Side-chain substitutions in a minibinder against a cyanovirin-N homolog

Our target was the cyanovirin-N homolog from the truffle Tuber borchii. Its site consisted largely of loops and strands, with a hydrophobic patch beside a more polar, charged surface.

The target sequence was: MSYADSSRNAVLTNGGRTLRAECRNADGNWVTSELDLDTCIGNPNGFLGWGMQNFSHSSEDIKLEEGGRKLTCRPKTVDGGFRERQGIDLNRIQNVNGRLVFQ

The starting minibinder, 93 residues long, was: DKTEKLKMKLKSGQVLDVTIISQPGYVEKDGKEHKVQVFFAFANVKNLSKKEIEELAKKMKKEIKKRLDKKVEYDFEQVIINGQLFIHAVEKV

Modelled complex:
Amino acid sequence: MSYADSSRNAVLTNGGRTLRAECRNADGNWVTSELDLDTCIGNPNGFLGWGMQNFSHSSEDIKLEEGGRKLTCRPKTVDGGFRERQGIDLNRIQNVNGRLVFQ
Amino acid sequence: DKTEKLKMKLKSGQVLDVTIISQPGYVEKDGKEHKVQVFFAFANVKNLSKKEIEELAKKMKKEIKKRLDKKVEYDFEQVIINGQLFIHAVEKV
Repeated sequence: MSYADSSRNAVLTNGGRTLRAECRNADGNWVTSELDLDTCIGNPNGFLGWGMQNFSHSSEDIKLEEGGRKLTCRPKTVDGGFRERQGIDLNRIQNVNGRLVFQ
Repeated sequence: DKTEKLKMKLKSGQVLDVTIISQPGYVEKDGKEHKVQVFFAFANVKNLSKKEIEELAKKMKKEIKKRLDKKVEYDFEQVIINGQLFIHAVEKV
């Protein structure tokens, strides 16, 4: 279960840092919502992890894939290199009454 | 996906809050995407000595090892970023 089950037109904005989607609320209306993914995703040395911060500060070529269900990028390592493309399921992002939230 | 919060006590008597996360991830290798299991353990170590950090890292690695699938190989890495110690284990592809 993820936000994508009840949301549409998901895109990344702000260079890949922000998830934006039209989320269906409890009344059945579509409302635009944004979530700053730097509040919930980090890059500890070239892998993407939940419950961390600021992944976009050290990642390049950030993409949204599989209808908004997967985030991929080229994350930097502490040595200054980049890992091969990494991805994370956006299964920890939910649509709660029209709002995107990390849960 | 699982998030666990543990308290780990050092020989000094200090108690550290440690978060362990198990989640799926994706790694590209040779042009192909592989779904892998990733484990992270992390803790704030800003107020710890080098010896205390080494002790904590050992405890954190031990906890991750308890959770690994024994039929699968994992790569272990350790890094400190902005006063946070990270230990992670990523399934080899």

All the structures and binding outcomes here were computed predictions, and none was measured in an experiment.

At the start, the binder's second strand made backbone hydrogen bonds through Tyr26 and Glu28 to target Gly87 and Arg85. Its third, fourth and fifth strands covered the target loop bearing Pro44, Phe47 and Met52. A script chose the substitutions, and each step was built on, and compared with, the running best.

The first step changed binder Val27 to Tyr, in the second strand, where valine only grazed target Phe47, Arg85 and Gln86. For binding to the target, this was predicted to be detrimental. The tyrosine lay against target Gln86, and binder Lys29 gained a backbone hydrogen bond to target Glu84. Those added contacts did not explain the loss.

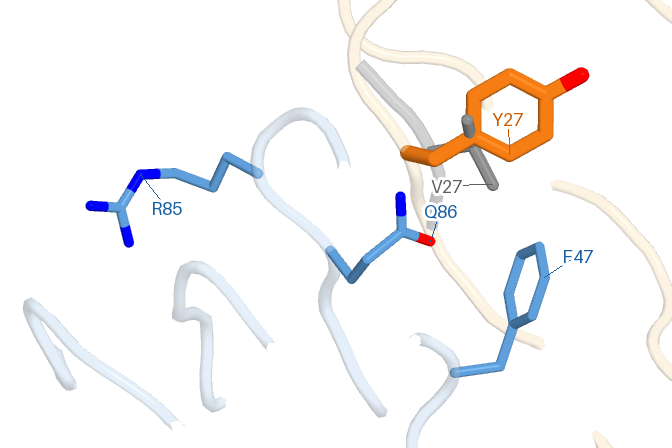
Binder Val27 to Tyr, with the old side chain in gray, the new one in orange, and target Phe47, Arg85 and Gln86 in blue. The close-ups each come from a single predicted structure, whose polar contacts are dashed; only those that persist from model to model count as bonds in the text.

Step two changed binder Gln78 to Phe, at a fourth-strand position with no lasting target contact. The substitution was computed to be unfavorable for binding. The phenylalanine did not engage the target either, so the cost may have arisen within the binder itself.

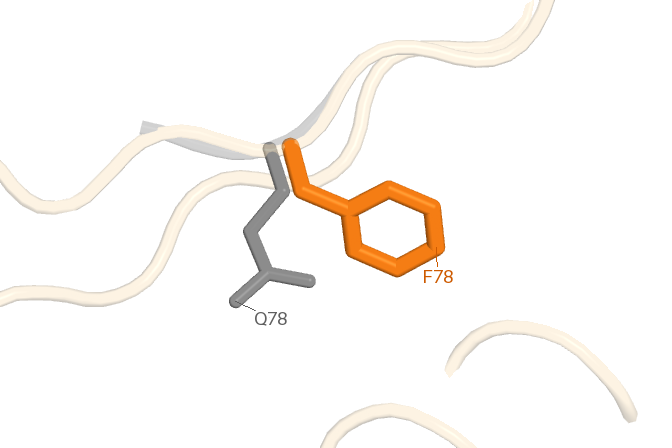
Binder Gln78 to Phe, with no target residue near enough to be drawn.

Step three combined binder Gln23 to Tyr, in the second strand, with Glu33 to Trp, in the third. The glutamine had hydrogen-bonded to the backbone of target Leu48 and Trp50, while the glutamate formed a salt bridge with target Lys70, near the like charges of Glu65 and Glu66. In the prediction, this variant behaved as a severely compromised binder. Tyr23 kept the bond to Leu48 but not to Trp50, and Trp33 rested on target Thr72, Arg85 and Gln86. Trading polar partners for bulk probably hurt, although the blame could not be divided.

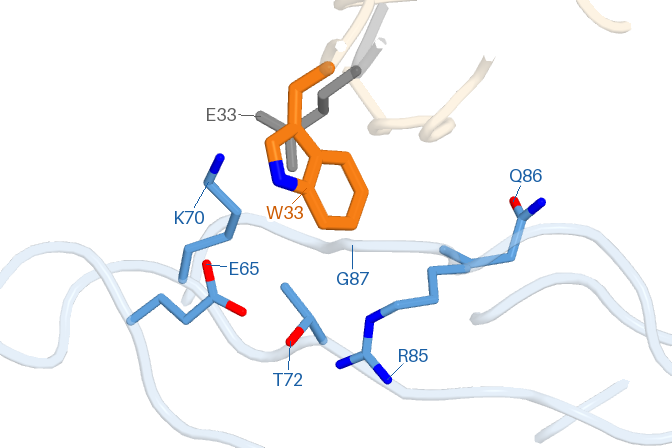
Binder Glu33 to Trp, with target residues including Lys70, Thr72, Arg85 and Gln86.

Step four changed binder Phe86 to Tyr and His88 to Met, in the fifth strand. Both old residues touched target Pro44, and the phenylalanine also reached Met52. Carrying this pair, the design was predicted to be a stronger binder than the running best, and it took over that role. The new side chains kept the same partners, while binder Lys29 gained a backbone bond to target Glu84. Flexible, nonpolar methionine may have fitted the proline ring better, but this step alone could not separate the substitutions.

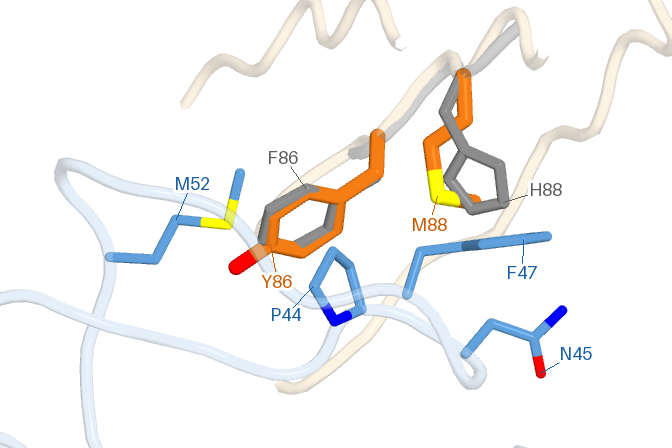
Binder His88 to Met and Phe86 to Tyr, with target Pro44, Asn45, Phe47 and Met52.

Step five paired binder Val27 to Tyr with Asp30 to Arg. The valine had brushed target Arg85 and Gln86, and the aspartate, in a loop, just reached Glu84. The pair likely made the design a looser binder than the running best, as modelled. Tyr27 again met target Gln86, and Arg30 made a backbone hydrogen bond to Glu84, while binder Phe40 lost target Leu48. Given step one, the tyrosine was a reasonable suspect.

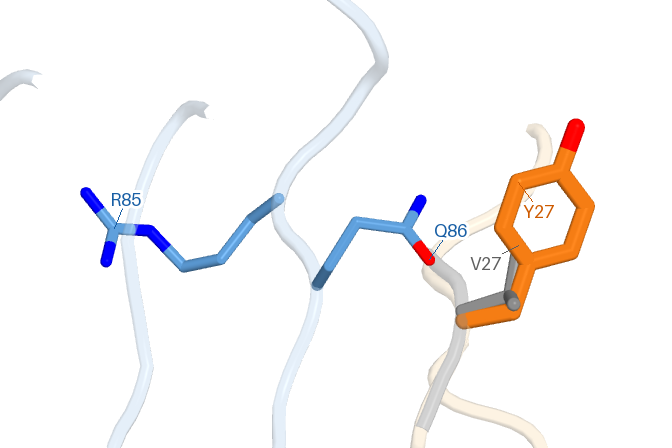
Binder Val27 to Tyr, beside target Arg85 and Gln86.

Step six changed binder Gln23 to Leu and Tyr26 to Thr. The glutamine held the backbone of target Leu48 and Trp50; the tyrosine lay across target Lys70, Gly87, Ile88 and Asp89, hydrogen-bonding to Gly87 and Asp89. The model suggested that the pair left affinity lower than before. The binder shifted, placing Leu23 against target Gly49 and Ile88, and Thr26 against Glu84 with a backbone bond to Gln86. The original strand pairing was lost, suggesting that one or both old residues had helped hold it in register.

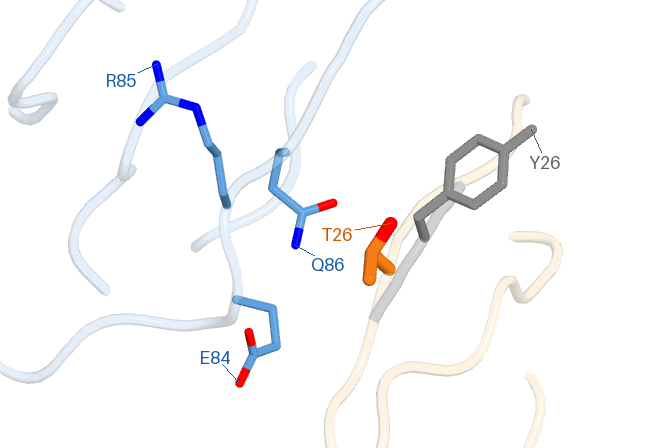
Binder Tyr26 to Thr, with the old binder laid onto the new pose beside target Glu84, Arg85 and Gln86.

Step seven changed binder Phe42 to Tyr, where the third strand touched target Met52. This was predicted to be neutral for binding. The ring kept that contact and added a hydrogen bond to the backbone of target Gly51, while binder Thr3 lost one to target Arg92. Perhaps the new bond only repaid the cost of taking water away from the hydroxyl. Phenylalanine stayed.

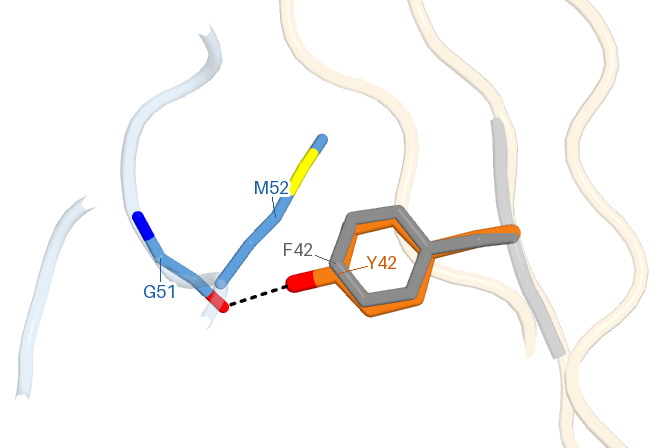
Binder Phe42 to Tyr, with target Gly51 and Met52.

Step eight combined binder Ile21 to Met with Glu77 to Asp. The isoleucine, in the second strand, skimmed target Trp50 and Gly51; the glutamate, in the fourth, hydrogen-bonded to target Asn45 and formed a salt bridge with Arg83. This variant behaved in the model as a compromised binder. Met21 settled against Trp50 and Asp77 kept both polar interactions, but binder Thr3 lost its bond to target Arg92, and binder Phe40 lost target Leu48. The shorter acid or the longer hydrophobic side chain may have strained the fit.

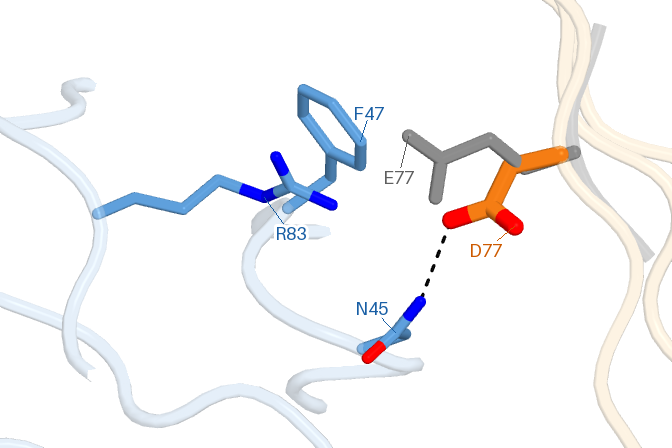
Binder Glu77 to Asp, with target Asn45, Phe47 and Arg83.

Step nine changed binder Ile21 to Val, at that same glancing contact with target Trp50 and Gly51. For predicted binding, this was slightly beneficial, and it was carried forward. The valine still only brushed Trp50, but binder Gln23 now rested against that tryptophan. A smaller side chain may have given its neighbor room to settle.

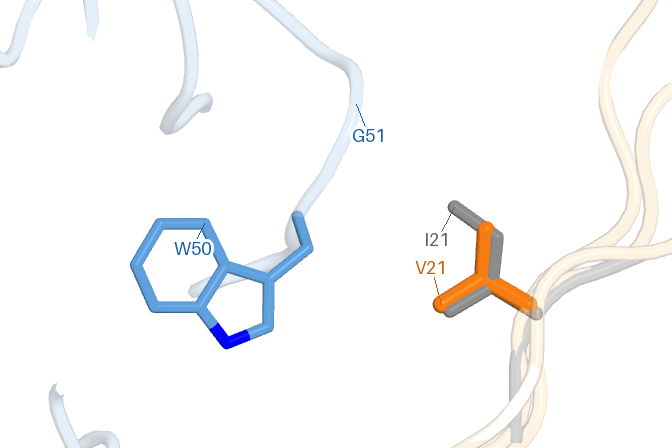
Binder Ile21 to Val, with target Trp50 and Gly51.

Step ten changed binder Val72 to Lys and Ile81 to Lys. The valine sat in a loop without persistent target contact, while the isoleucine, in the fourth strand, touched target Pro44 and Val78. The pair was computed to be neutral for binding and was not kept. Lys72 found no partner; Lys81 retained Pro44 and hydrogen-bonded to the backbone of target Asn43. That bond may have offset the lost Val78 contact.

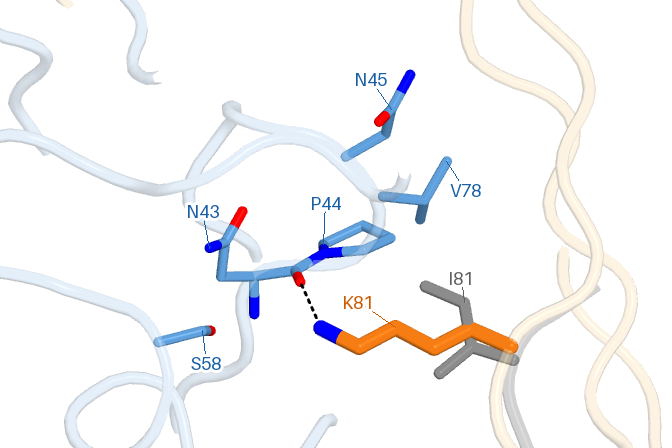
Binder Ile81 to Lys, with target residues including Asn43, Pro44 and Val78.

Step eleven returned binder Tyr86 to Phe, at its contact with target Pro44 and Met52. The variant was predicted to behave as a binder equivalent to the running best, so tyrosine stayed. Phenylalanine covered the same residues. The hydroxyl therefore seemed dispensable, which pointed to Met88 as the likely source of the gain in step four.

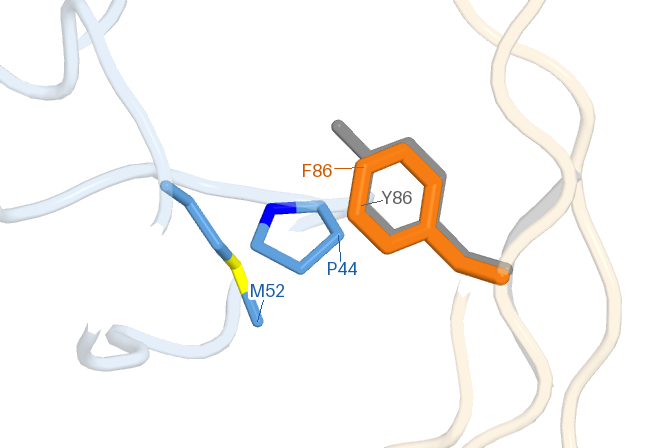
Binder Tyr86 to Phe, with target Pro44 and Met52.

Step twelve changed binder Ser12 to Asn and Val21 to Thr. The serine, in a loop, had no regular target partner, and the valine lightly touched target Trp50. Carrying both, the design was expected to be a weaker binder than the running best. Asn12 remained unengaged, and Thr21 still grazed Trp50. A hydroxyl may have been unwelcome there, but the contacts offered no clear explanation.

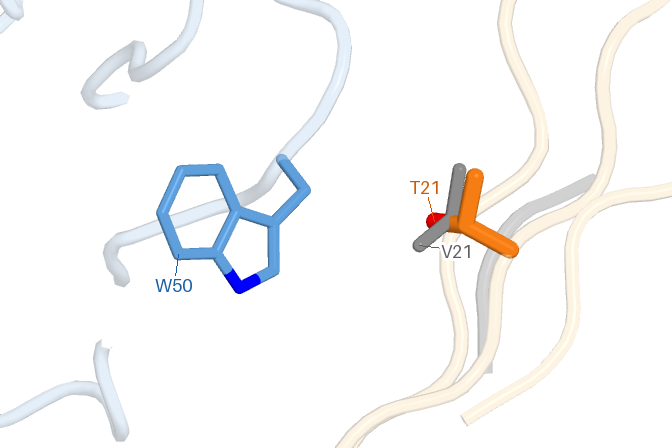
Binder Val21 to Thr, beside target Trp50.

Step thirteen combined binder Asp1 to Gln with Ile81 to Val. The terminal aspartate had hydrogen-bonded to target Asn91 and touched Arg92, while the isoleucine met target Pro44 and Val78. As modelled, the pair likely made binding neither tighter nor looser, and it was set aside. Gln1 lay against target Trp50 and Arg92, and Val81 scarcely reached its old partners. Binder Val79 gained contact with Pro44, perhaps compensating.

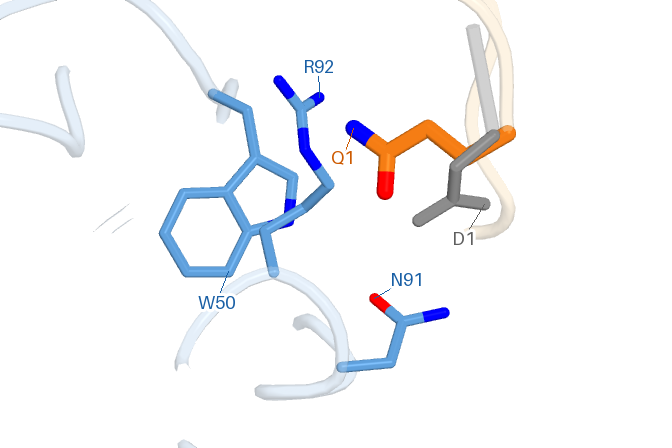
Binder Asp1 to Gln, with target Trp50, Asn91 and Arg92.

Step fourteen changed binder Val38 to Met and Ile81 to Lys. The valine, in the third strand, had no sustained target contact; the isoleucine touched target Pro44 and Val78. The model suggested that the pair left affinity higher than before, and both entered the running best. Met38 reached target Phe47, Lys81 again bonded to the Asn43 backbone, and binder Met88 gained target Asn45. Since Lys81 had been part of a neutral pair earlier, methionine's longer reach was the likelier cause, although it was never tried alone.

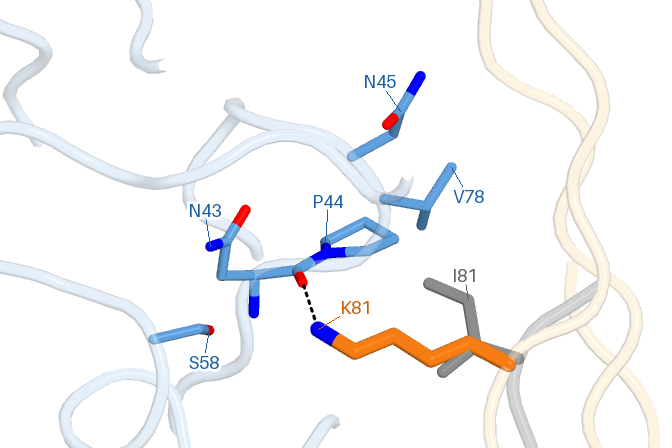
Binder Ile81 to Lys, among target Asn43, Pro44, Asn45, Ser58 and Val78.

Step fifteen changed binder Asp1 to His and Lys81 to Ile. The aspartate had bonded to target Asn91, and the lysine to Asn43 while touching Pro44. For binding to the target, the pair was predicted to be neutral, and the running best stood. His1 leaned on target Arg92, and Ile81 touched Pro44 and regained Val78. Apparently the lysine was not essential, again pointing toward Met38.

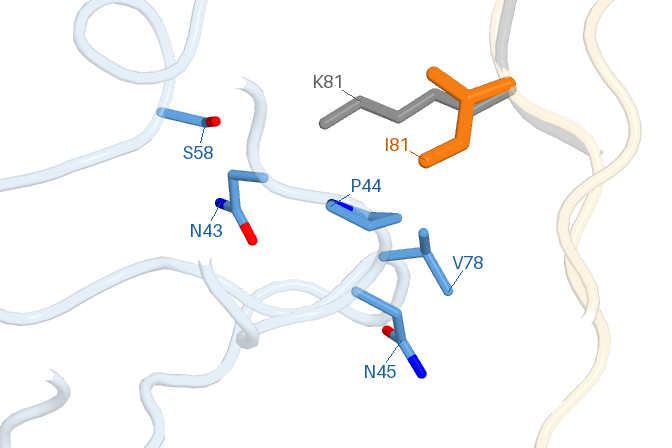
Binder Lys81 to Ile, with target residues including Asn43, Pro44 and Val78.

The best design overall came from step fourteen and carried Ile21 to Val, Val38 to Met, Ile81 to Lys, Phe86 to Tyr and His88 to Met. It ranked far above the start in predicted binding, with a confidently modelled interface.

Its sequence was: DKTEKLKMKLKSGQVLDVTIVSQPGYVEKDGKEHKVQMFFAFANVKNLSKKEIEELAKKMKKEIKKRLDKKVEYDFEQVIKNGQLYIMAVEKV

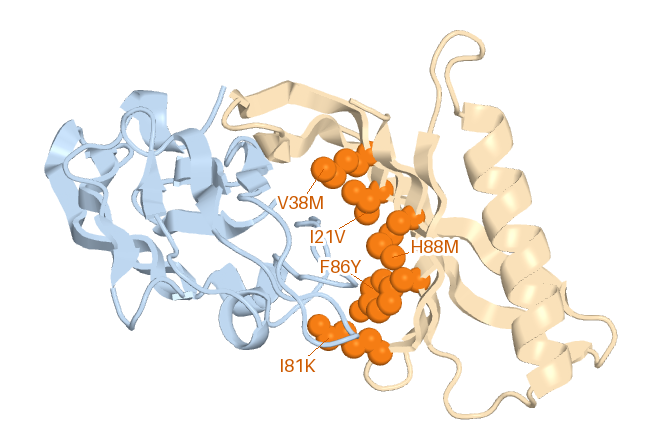
The final complex, with the target in pale blue, the binder in pale orange, and side chains differing from the start as orange spheres.

So what did this target want? The predictions favored nonpolar cover over its Pro44, Phe47 and Met52, supplied by aromatic rings at binder positions 40, 42 and 86 and, apparently, flexible methionines at 38 and 88. Around that patch, they favored keeping binder Gln23 against the loop backbone, Tyr26 and Glu28 in the strand pairing, and the salt bridges from Glu33, Lys35 and Glu77 to target Lys70, Asp89 and Arg83.

On the binder, valine was slightly preferred at 21, positions 1 and 81 tolerated variety, and phenylalanine or tyrosine served at 42 and 86. The predictions disfavored Tyr27, Phe78, and the paired substitutions that replaced Gln23 along with Tyr26 or Glu33, shortened Glu77, or made position 21 polar. An added contact, by itself, was no assurance of better predicted binding.